Substitutions in a minibinder against a Chloroflexota 8-oxo-dGTP diphosphatase

The target is an 8-oxo-dGTP diphosphatase from Chloroflexota, or possibly one domain of it. Its site combines exposed strands, the side of a helix and nearby loops.

Target sequence: MTQNSTTQIRRVVSAILMNEQGTVLLQQRDNADLKPDLPYPGYWTFFGGAVEPGEEPGDAIRRELLEELEIEAVLKFWQSYQCPARTIPGEVVTINYVYIGRLDRDLATMTLHEGQKMDYFSQSASTALELAFMQSPVLANFFEQRRILFNEADDE

Starting binder, 67 residues: MTILEEFEKEMKKIIEEYEKTGDLKKFAESYNWLQFKYKNKYPEEAEELDEKFLELFIKGMEEVLKR

Co-folded model of the target and the binder:
Amino acid sequence: MTQNSTTQIRRVVSAILMNEQGTVLLQQRDNADLKPDLPYPGYWTFFGGAVEPGEEPGDAIRRELLEELEIEAVLKFWQSYQCPARTIPGEVVTINYVYIGRLDRDLATMTLHEGQKMDYFSQSASTALELAFMQSPVLANFFEQRRILFNEADDE
Amino acid sequence: MTILEEFEKEMKKIIEEYEKTGDLKKFAESYNWLQFKYKNKYPEEAEELDEKFLELFIKGMEEVLKR
């Protein structure tokens, strides 16, 4: 056979973690000089990673947060979105299962194991960022829906 | 039923546009926009709609890639 399957849908998970101040935790991906083949070098992104074979998405995101930040958080599945295929032969699209949760940890109390840095961003600050994997519209949608998603009061 | 019927009708248009252009990136972008539109409009149903829309996306991708 000259070609394996020409259709591949890859599954990944992400977490949007928001603190009491309404800011969300993002990580900045390594620069190209550190990882020359890394897609979206230097871009900001949600924490997350690939779903392993036989793994449920909910377990994957909990594993990724433990590996990347050494944290546990109460997570709720929010929604999925799709990102066009990477340059990997045979891969067509990535389905990203997005989870949400609260995280009220100071940056100084957390350890970042992948990427160059992390920070909390307000809704307005996030609009100035370049987000990887078509995540800008996802984050914008999160901020528009966050009161419903977290059952926040309307009287702010 | 009406929400899914409207979504499926619009999804078919997105598939037809892909068949004319071959633009897979545009197909995925159009689908994401469509699902956000419906999930935002019907927030109480959004989780159920996400599951059903994902099923339709996967089926649509399989059809698009066969052609």
């Amino acid at each position: 056979m000259t070609q394996n399957s020409t259709t591949q849908i890859r599954r990944v998970v992400s977490a949007i973690l928001m603190n009491e101040q309404g800011t969300v935790l993002l990580q900045q991906r390594d620069n190209a000089d550190l990882k020359p083949d890394l897609p979206y070098p230097g871009y900001w992104t949600f924490f997350g990673g690939a779903v392993e074979p036989g793994e449920e998405p909910g377990d994957a995101i909990r594993r990724e947060l433990l590996e990347e930040l050494e944290i546990e958080a109460v997570l709720k599945f929010w929604q999925s979105y799709q990102c066009p295929a990477r340059t990997i032969p045979g891969e067509v699209v990535t389905i990203n299962y997005v989870y949400i949760g609260r995280l009220d940890r100071d940056l100084a109390t957390m350890t970042l194991h992948e990427g160059q840095k992390m920070d909390y961003f307000s809704q307005s600050a996030s609009t100035a960022l370049e987000l990887a994997f078509m995540q800008s519209p996802v984050l914008a949608n999160f901020f528009e829906q966050r009161r419903i998603l977290f059952n926040e009061a309307d009287d702010e | 039923m009406t929400i899914l019927e409207e979504f499926e009708k619009e999804m078919k248009k997105i598939i037809e546009e892909y068949e004319k252009t071959g633009d897979l990136k545009k197909f995925a972008e159009s689908y994401n926009w469509l699902q956000f539109k419906y999930k935002n409009k019907y927030p109480e149903e959004a989780e159920e709609l996400d599951e059903k829309f994902l099923e339709l996306f996967i089926k649509g991708m399989e059809e698009v890639l066969k052609r």

The binder lays its second and third helices across the target's strand residues F77 to P84, V93 and I95, and reaches the target's helix at P137, V138, N141 and Q145. All structures and binding effects here are model predictions, so experiments might show something different. Each mutant is made from the incumbent, the best design so far, and compared with it. Every substitution is in the binder.

1. What does E62K do in helix 3, where the glutamate has no lasting contact with the target? It is predicted to be harmless but brings no gain, and the starting design remains the incumbent. The lysine only grazes the target's T6, so the reversed charge seems to matter little at this edge.

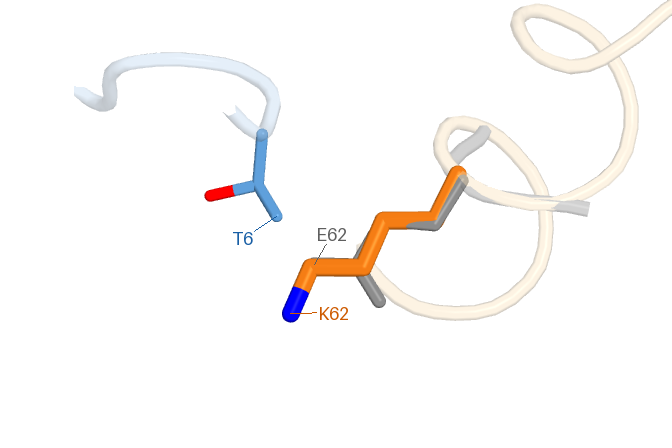
E62K near the target's T6, with the old binder laid onto the new pose; the old side chain is gray, the new one orange and target residues blue. Dashes in these pictures mark polar contacts in a single prediction; the text goes by what most predictions agree on, which may be fewer bonds.

2. How does W33I fare, replacing a helix 2 tryptophan that makes no consistent target contact? The mutant ranks better and becomes the incumbent. The isoleucine brushes the target's P137. A compact hydrocarbon may sit more easily beside that proline ring, though so light a touch hardly explains the gain.

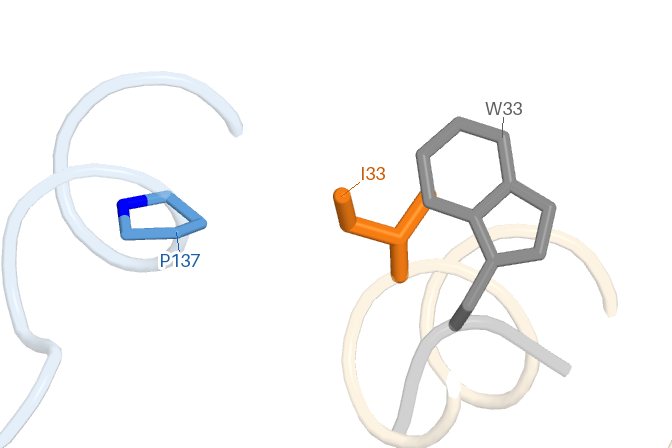
W33I, shown with the target's P137.

3. And A46L, at a helix 3 alanine that does not hold on to any target residue? This is predicted to be helpful and is carried forward along with I33. The leucine just reaches the target's W78 and Q79. It may fill space at the rim of the interface or steady the binder's own helices.

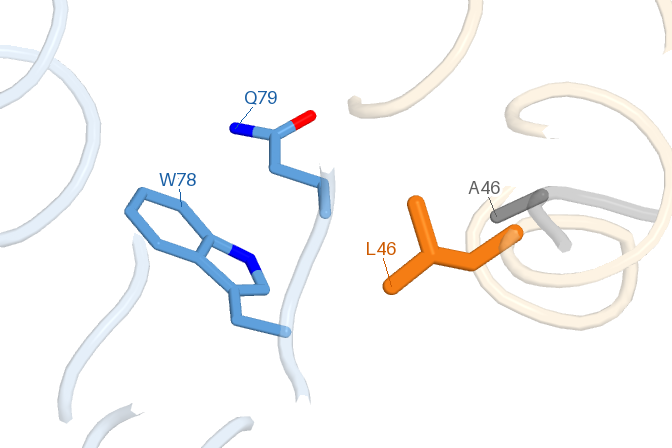
A46L beside the target's W78 and Q79.

4. What comes of N40T in helix 2, where the asparagine hydrogen-bonds to the target's N141 and rests against Q145? It ranks worse and is dropped. Threonine still bonds to N141, but leans on E144 in place of Q145. Its shorter, branched side chain probably fits this stretch of the target's helix less well, even with the bond kept.

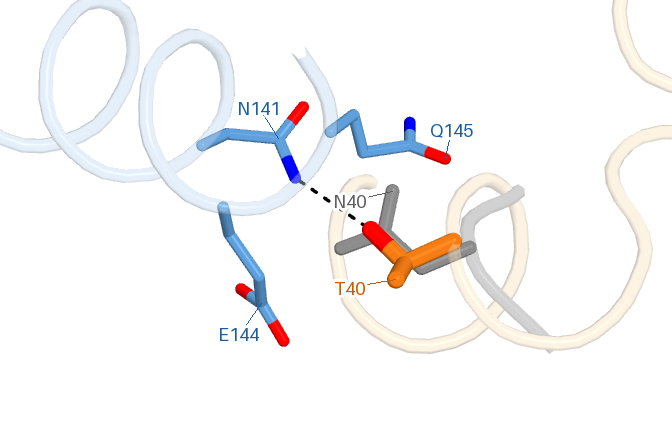
N40T with the target's N141, E144 and Q145.

5. What happens with F57L, given that this helix 3 phenylalanine lies against the target's Q82 and V93? The substitution is predicted to be very harmful, and F57 stays. The mutant cannot be placed reliably on the target, so there are no new contacts to read. Leucine is hydrophobic too, which suggests that the ring's size or flatness matters.

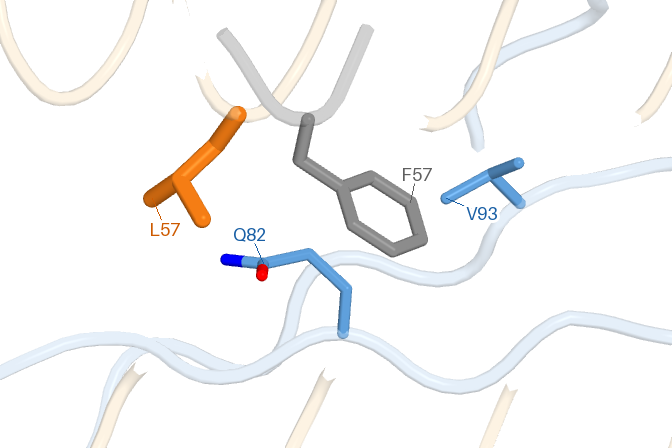
F57L near the target's Q82 and V93, with the mutant laid onto the earlier design's pose.

6. How does N32G turn out in helix 2, where the asparagine touches the target's Y81 and hydrogen-bonds to the backbone of Q82? It ranks far worse and is discarded, with no dependable binding arrangement emerging. Glycine has no side chain to bond to the strand and also tends to loosen helices. Either could account for the loss.

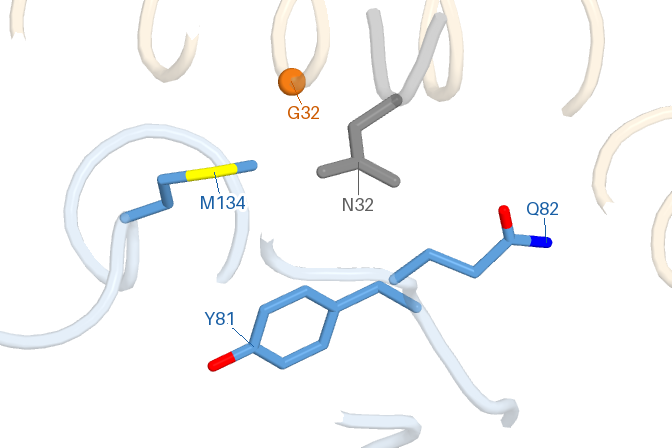
N32G with the target's Y81, Q82 and M134.

7. What about E62N, again at the helix 3 glutamate without a regular partner on the target? The ranking is about level, so the incumbent stands. Asparagine forms a hydrogen bond to the target's T7, but an exposed bond to a loop may be worth little more than the bond to water that it replaces.

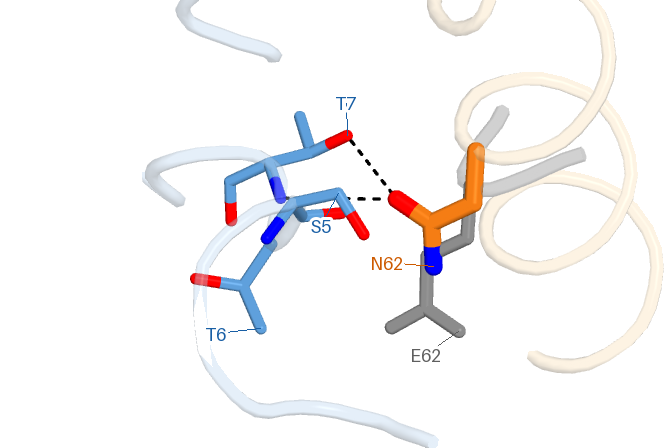
E62N alongside the target's S5, T6 and T7.

8. What is the effect of Q35F, at a helix 2 glutamine that hydrogen-bonds to the target's Q82? It is predicted to be strongly harmful and is not kept. The phenylalanine settles against the target's Q79, and the binder shifts. Binder F27 and A28 now meet Q82 and binder Y31 bonds to S80, while binder E29, F36 and K39 lose their links to M134, Y81 and Q79, respectively. The ring cannot replace the amide's bond, and its bulk probably forces the move.

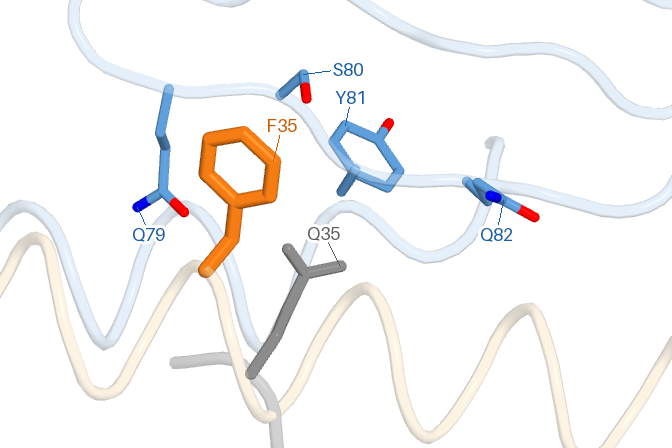
Q35F with the target's Q79, S80, Y81 and Q82.

9. How does F57M compare, replacing the ring that covers the target's Q82 and V93? The mutant ranks much worse, and its position on the target is uncertain, so the incumbent keeps F57. Methionine is long and nonpolar, but like leucine it lacks the broad, rigid face that this patch appears to need.

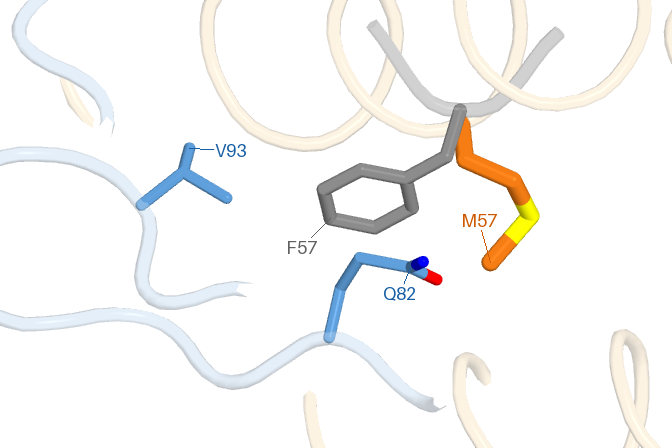
F57M, shown with the target's Q82 and V93.

10. What follows from A28D in helix 2, where the alanine nestles against the target's P84 and M134? A large predicted harm rules it out, and no trustworthy complex is obtained. Aspartate would put a larger, charged group into a close nonpolar contact, where it would probably be crowded and cut off from water.

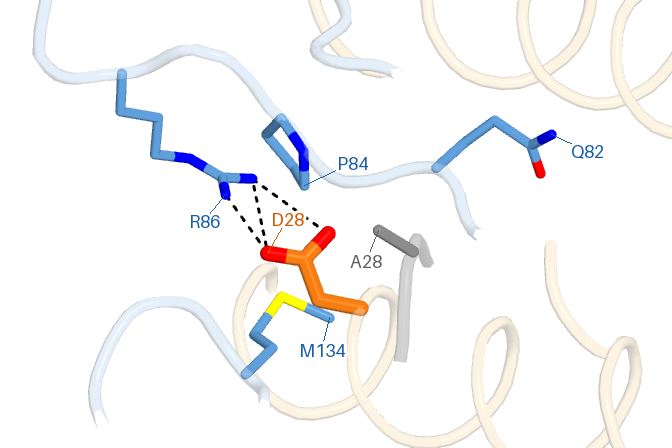
A28D with the target's Q82, P84, R86 and M134.

11. What does K66L change, at a lysine in the binder's tail with no persistent target contact? It is predicted to be harmless, with no benefit either, and is not adopted. The leucine also fails to engage the target, so its extra hydrophobic surface apparently goes unused.

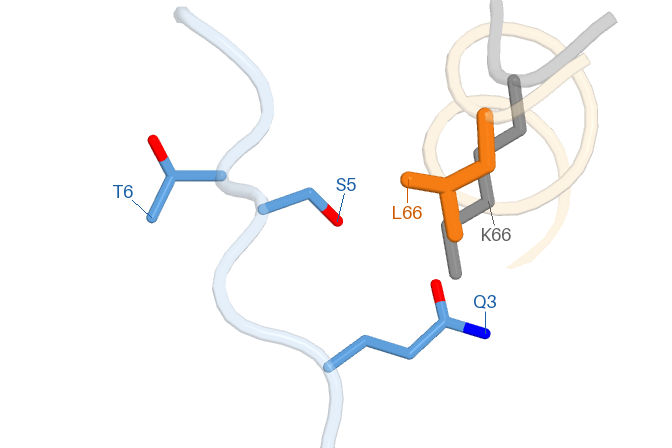
K66L with the target's Q3, S5 and T6.

12. And Q35T, at the glutamine whose amide bonds to the target's Q82? This ranks far worse, leaving Q35 in place. Threonine makes no stable contact with the target. It is polar but probably too short to span the gap, and together with the phenylalanine result this suggests that the position needs both reach and hydrogen bonding.

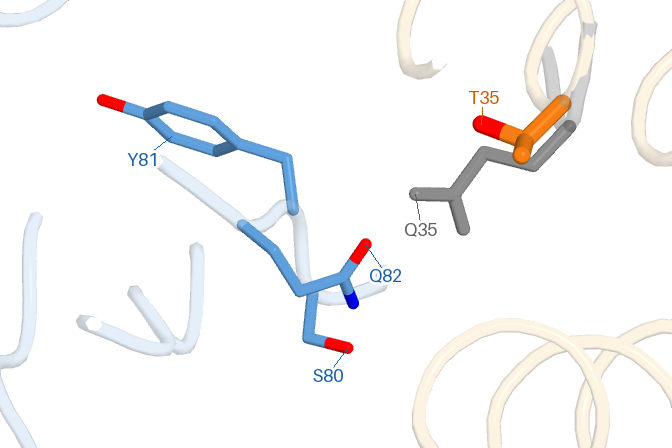
Q35T beside the target's S80, Y81 and Q82.

13. Where does L46V land, replacing the leucine that skims the target's W78 and Q79? It is predicted to be harmful and is set aside. Valine sits against Q79. Elsewhere, binder P43 and I58 pick up the target's I148 and I95, binder N40 trades packing against Q145 for a hydrogen bond, and binder L65 leaves E91. These contacts do not explain the decline. Valine branches next to the backbone, which may suit this helical position less than leucine does.

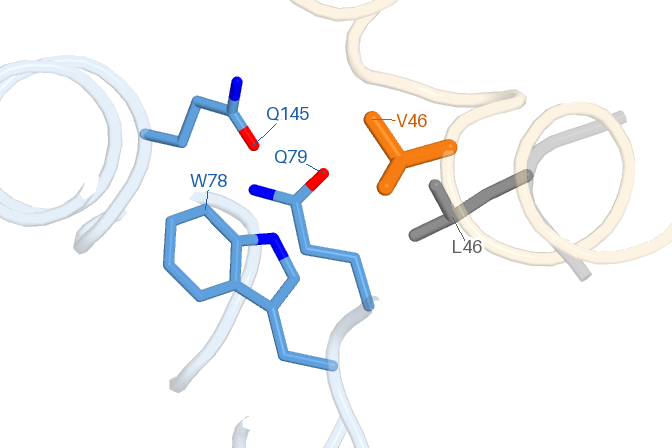
L46V with the target's W78, Q79 and Q145.

14. What results from F57Q, at the phenylalanine lying over the target's Q82 and V93? The mutant ranks far below the incumbent and is rejected. Glutamine touches and hydrogen-bonds to Q82 but gives up V93. Binder K39 keeps only a packing contact with Q79, binder D50 loses Q79 and its bond to the S80 backbone, and binder I58 gains I95. With leucine and methionine also faring badly, the aromatic ring itself seems to be what counts.

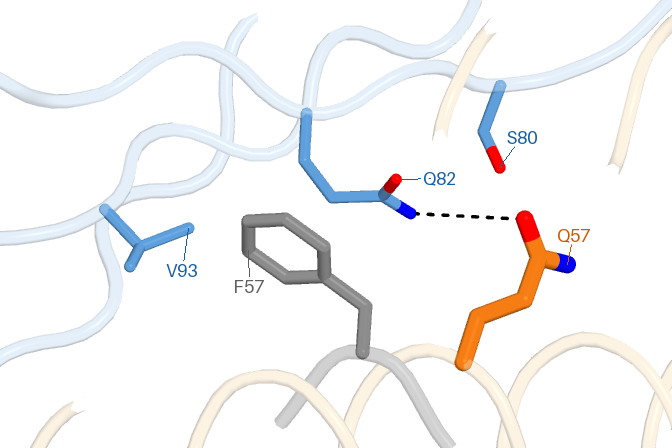
F57Q with the target's S80, Q82 and V93.

15. How does N40Y do, at the asparagine that bonds to the target's N141 and touches Q145? It is predicted to be very harmful, so N40 remains. Tyrosine lies against E144 and keeps neither original contact. The binder shifts, and its L65 loses the target's E91. The ring is probably too large here, and both replacements at this position give up Q145.

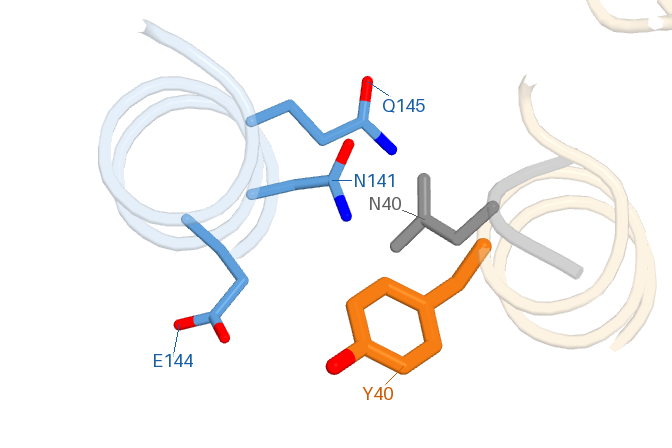
N40Y near the target's N141, E144 and Q145.

16. What happens with E29D in helix 2, where the glutamate leans on the target's M134? It ranks worse and is not carried forward. Aspartate has the same charge but only just reaches M134. The missing methylene likely supplied some of the packing, and aspartate is also less comfortable in a helix.

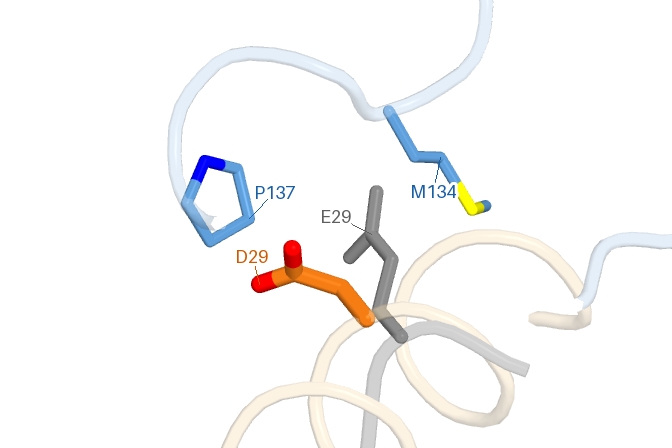
E29D with the target's M134 and P137.

17. What about L46I, at the leucine in light contact with the target's W78 and Q79? The predicted harm is large, and L46 is retained. Isoleucine actually presses more firmly on both residues. Binder Y31 and P43 gain the target's Q82 and I148, but binder N32, N40 and L65 lose their packing with Y81, Q145 and E91. Isoleucine shares valine's branching next to the backbone, which may nudge the helices out of their best fit.

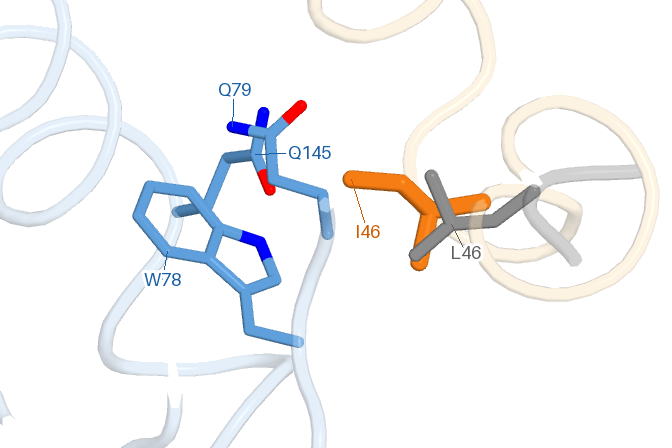
L46I, shown with the target's W78, Q79 and Q145.

18. How does D50E fare in helix 3, where the aspartate touches the target's Q79 and S80 and hydrogen-bonds to both the backbone and side chain of S80? The mutant ranks better and takes over as the incumbent. Glutamate keeps those contacts and adds F77. Binder L24 and I33 now rest against the target's P89 and P137, while binder K39 swaps its bond to Q79 for packing and binder L65 leaves E91. The extra methylene plausibly lets the carboxylate reach S80 more easily while covering more of the strand.

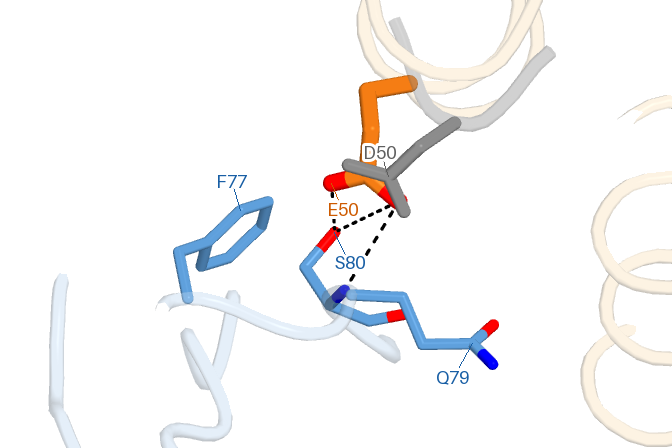
D50E with the target's F77, Q79 and S80.

19. What does E45K do, at a loop glutamate with no sustained target contact? The ranking is essentially unchanged, and the incumbent keeps E45. Lysine finds no partner on the target either, so the charge here seems unimportant.

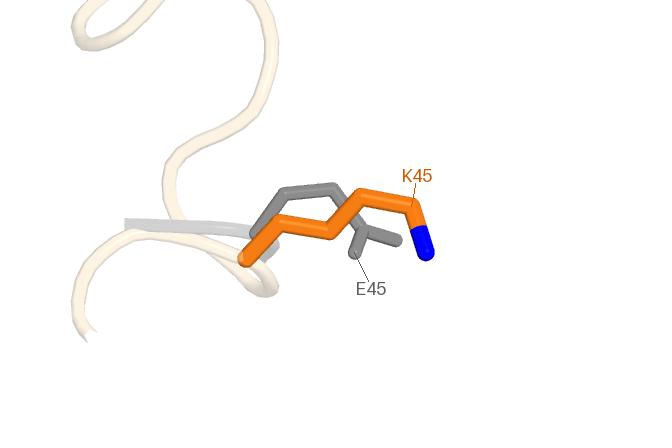
E45K, with no target residue close enough to be drawn.

The best design overall carries W33I, A46L and D50E. It ranks far better than the start, and its interface is predicted with confidence.

Final sequence: MTILEEFEKEMKKIIEEYEKTGDLKKFAESYNILQFKYKNKYPEELEELEEKFLELFIKGMEEVLKR

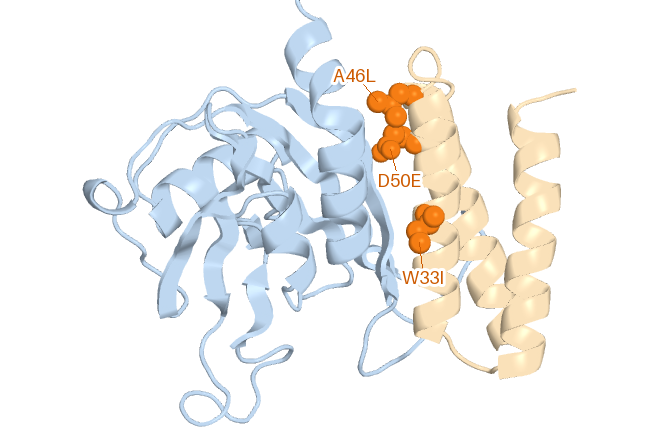
The whole final complex, with the target pale blue, the binder pale orange and the side chains that differ from the start as orange spheres.

What does this target want from a binder? Along its exposed strand, the predictions favor polar side chains of the right length. Binder N32 bonds to the backbone of the target's Q82 and binder Q35 to its side chain, while binder K39 and E50 bond to S80. Glutamate is preferred to aspartate at binder position 50, and N40 suits the target's N141 and Q145 better than threonine or tyrosine does.

Around those bonds, the predictions favor closely fitted nonpolar groups: the binder's aromatic F57 over the target's Q82 and V93, small A28 against P84 and M134, and I33 beside P137. Leucine is the best residue tried at binder position 46, although it has no firm target contact in the final model. Binder F36 spans the target's strand and helix, and binder L24, L54, I58 and M61 add packing, but none of these was varied.

The predictions argue against losing the ring at binder position 57, putting aspartate at 28, removing the amides at 32, 35 or 40, shortening E29, or placing valine or isoleucine at 46. The substitutions tried at binder positions 45, 62 and 66 make little difference, even though E62 bonds to the target's S5 and T7 in the final model. A new contact at the rim is not enough to raise predicted binding, and the favored designs keep both the strand hydrogen bonds and the packing beside them.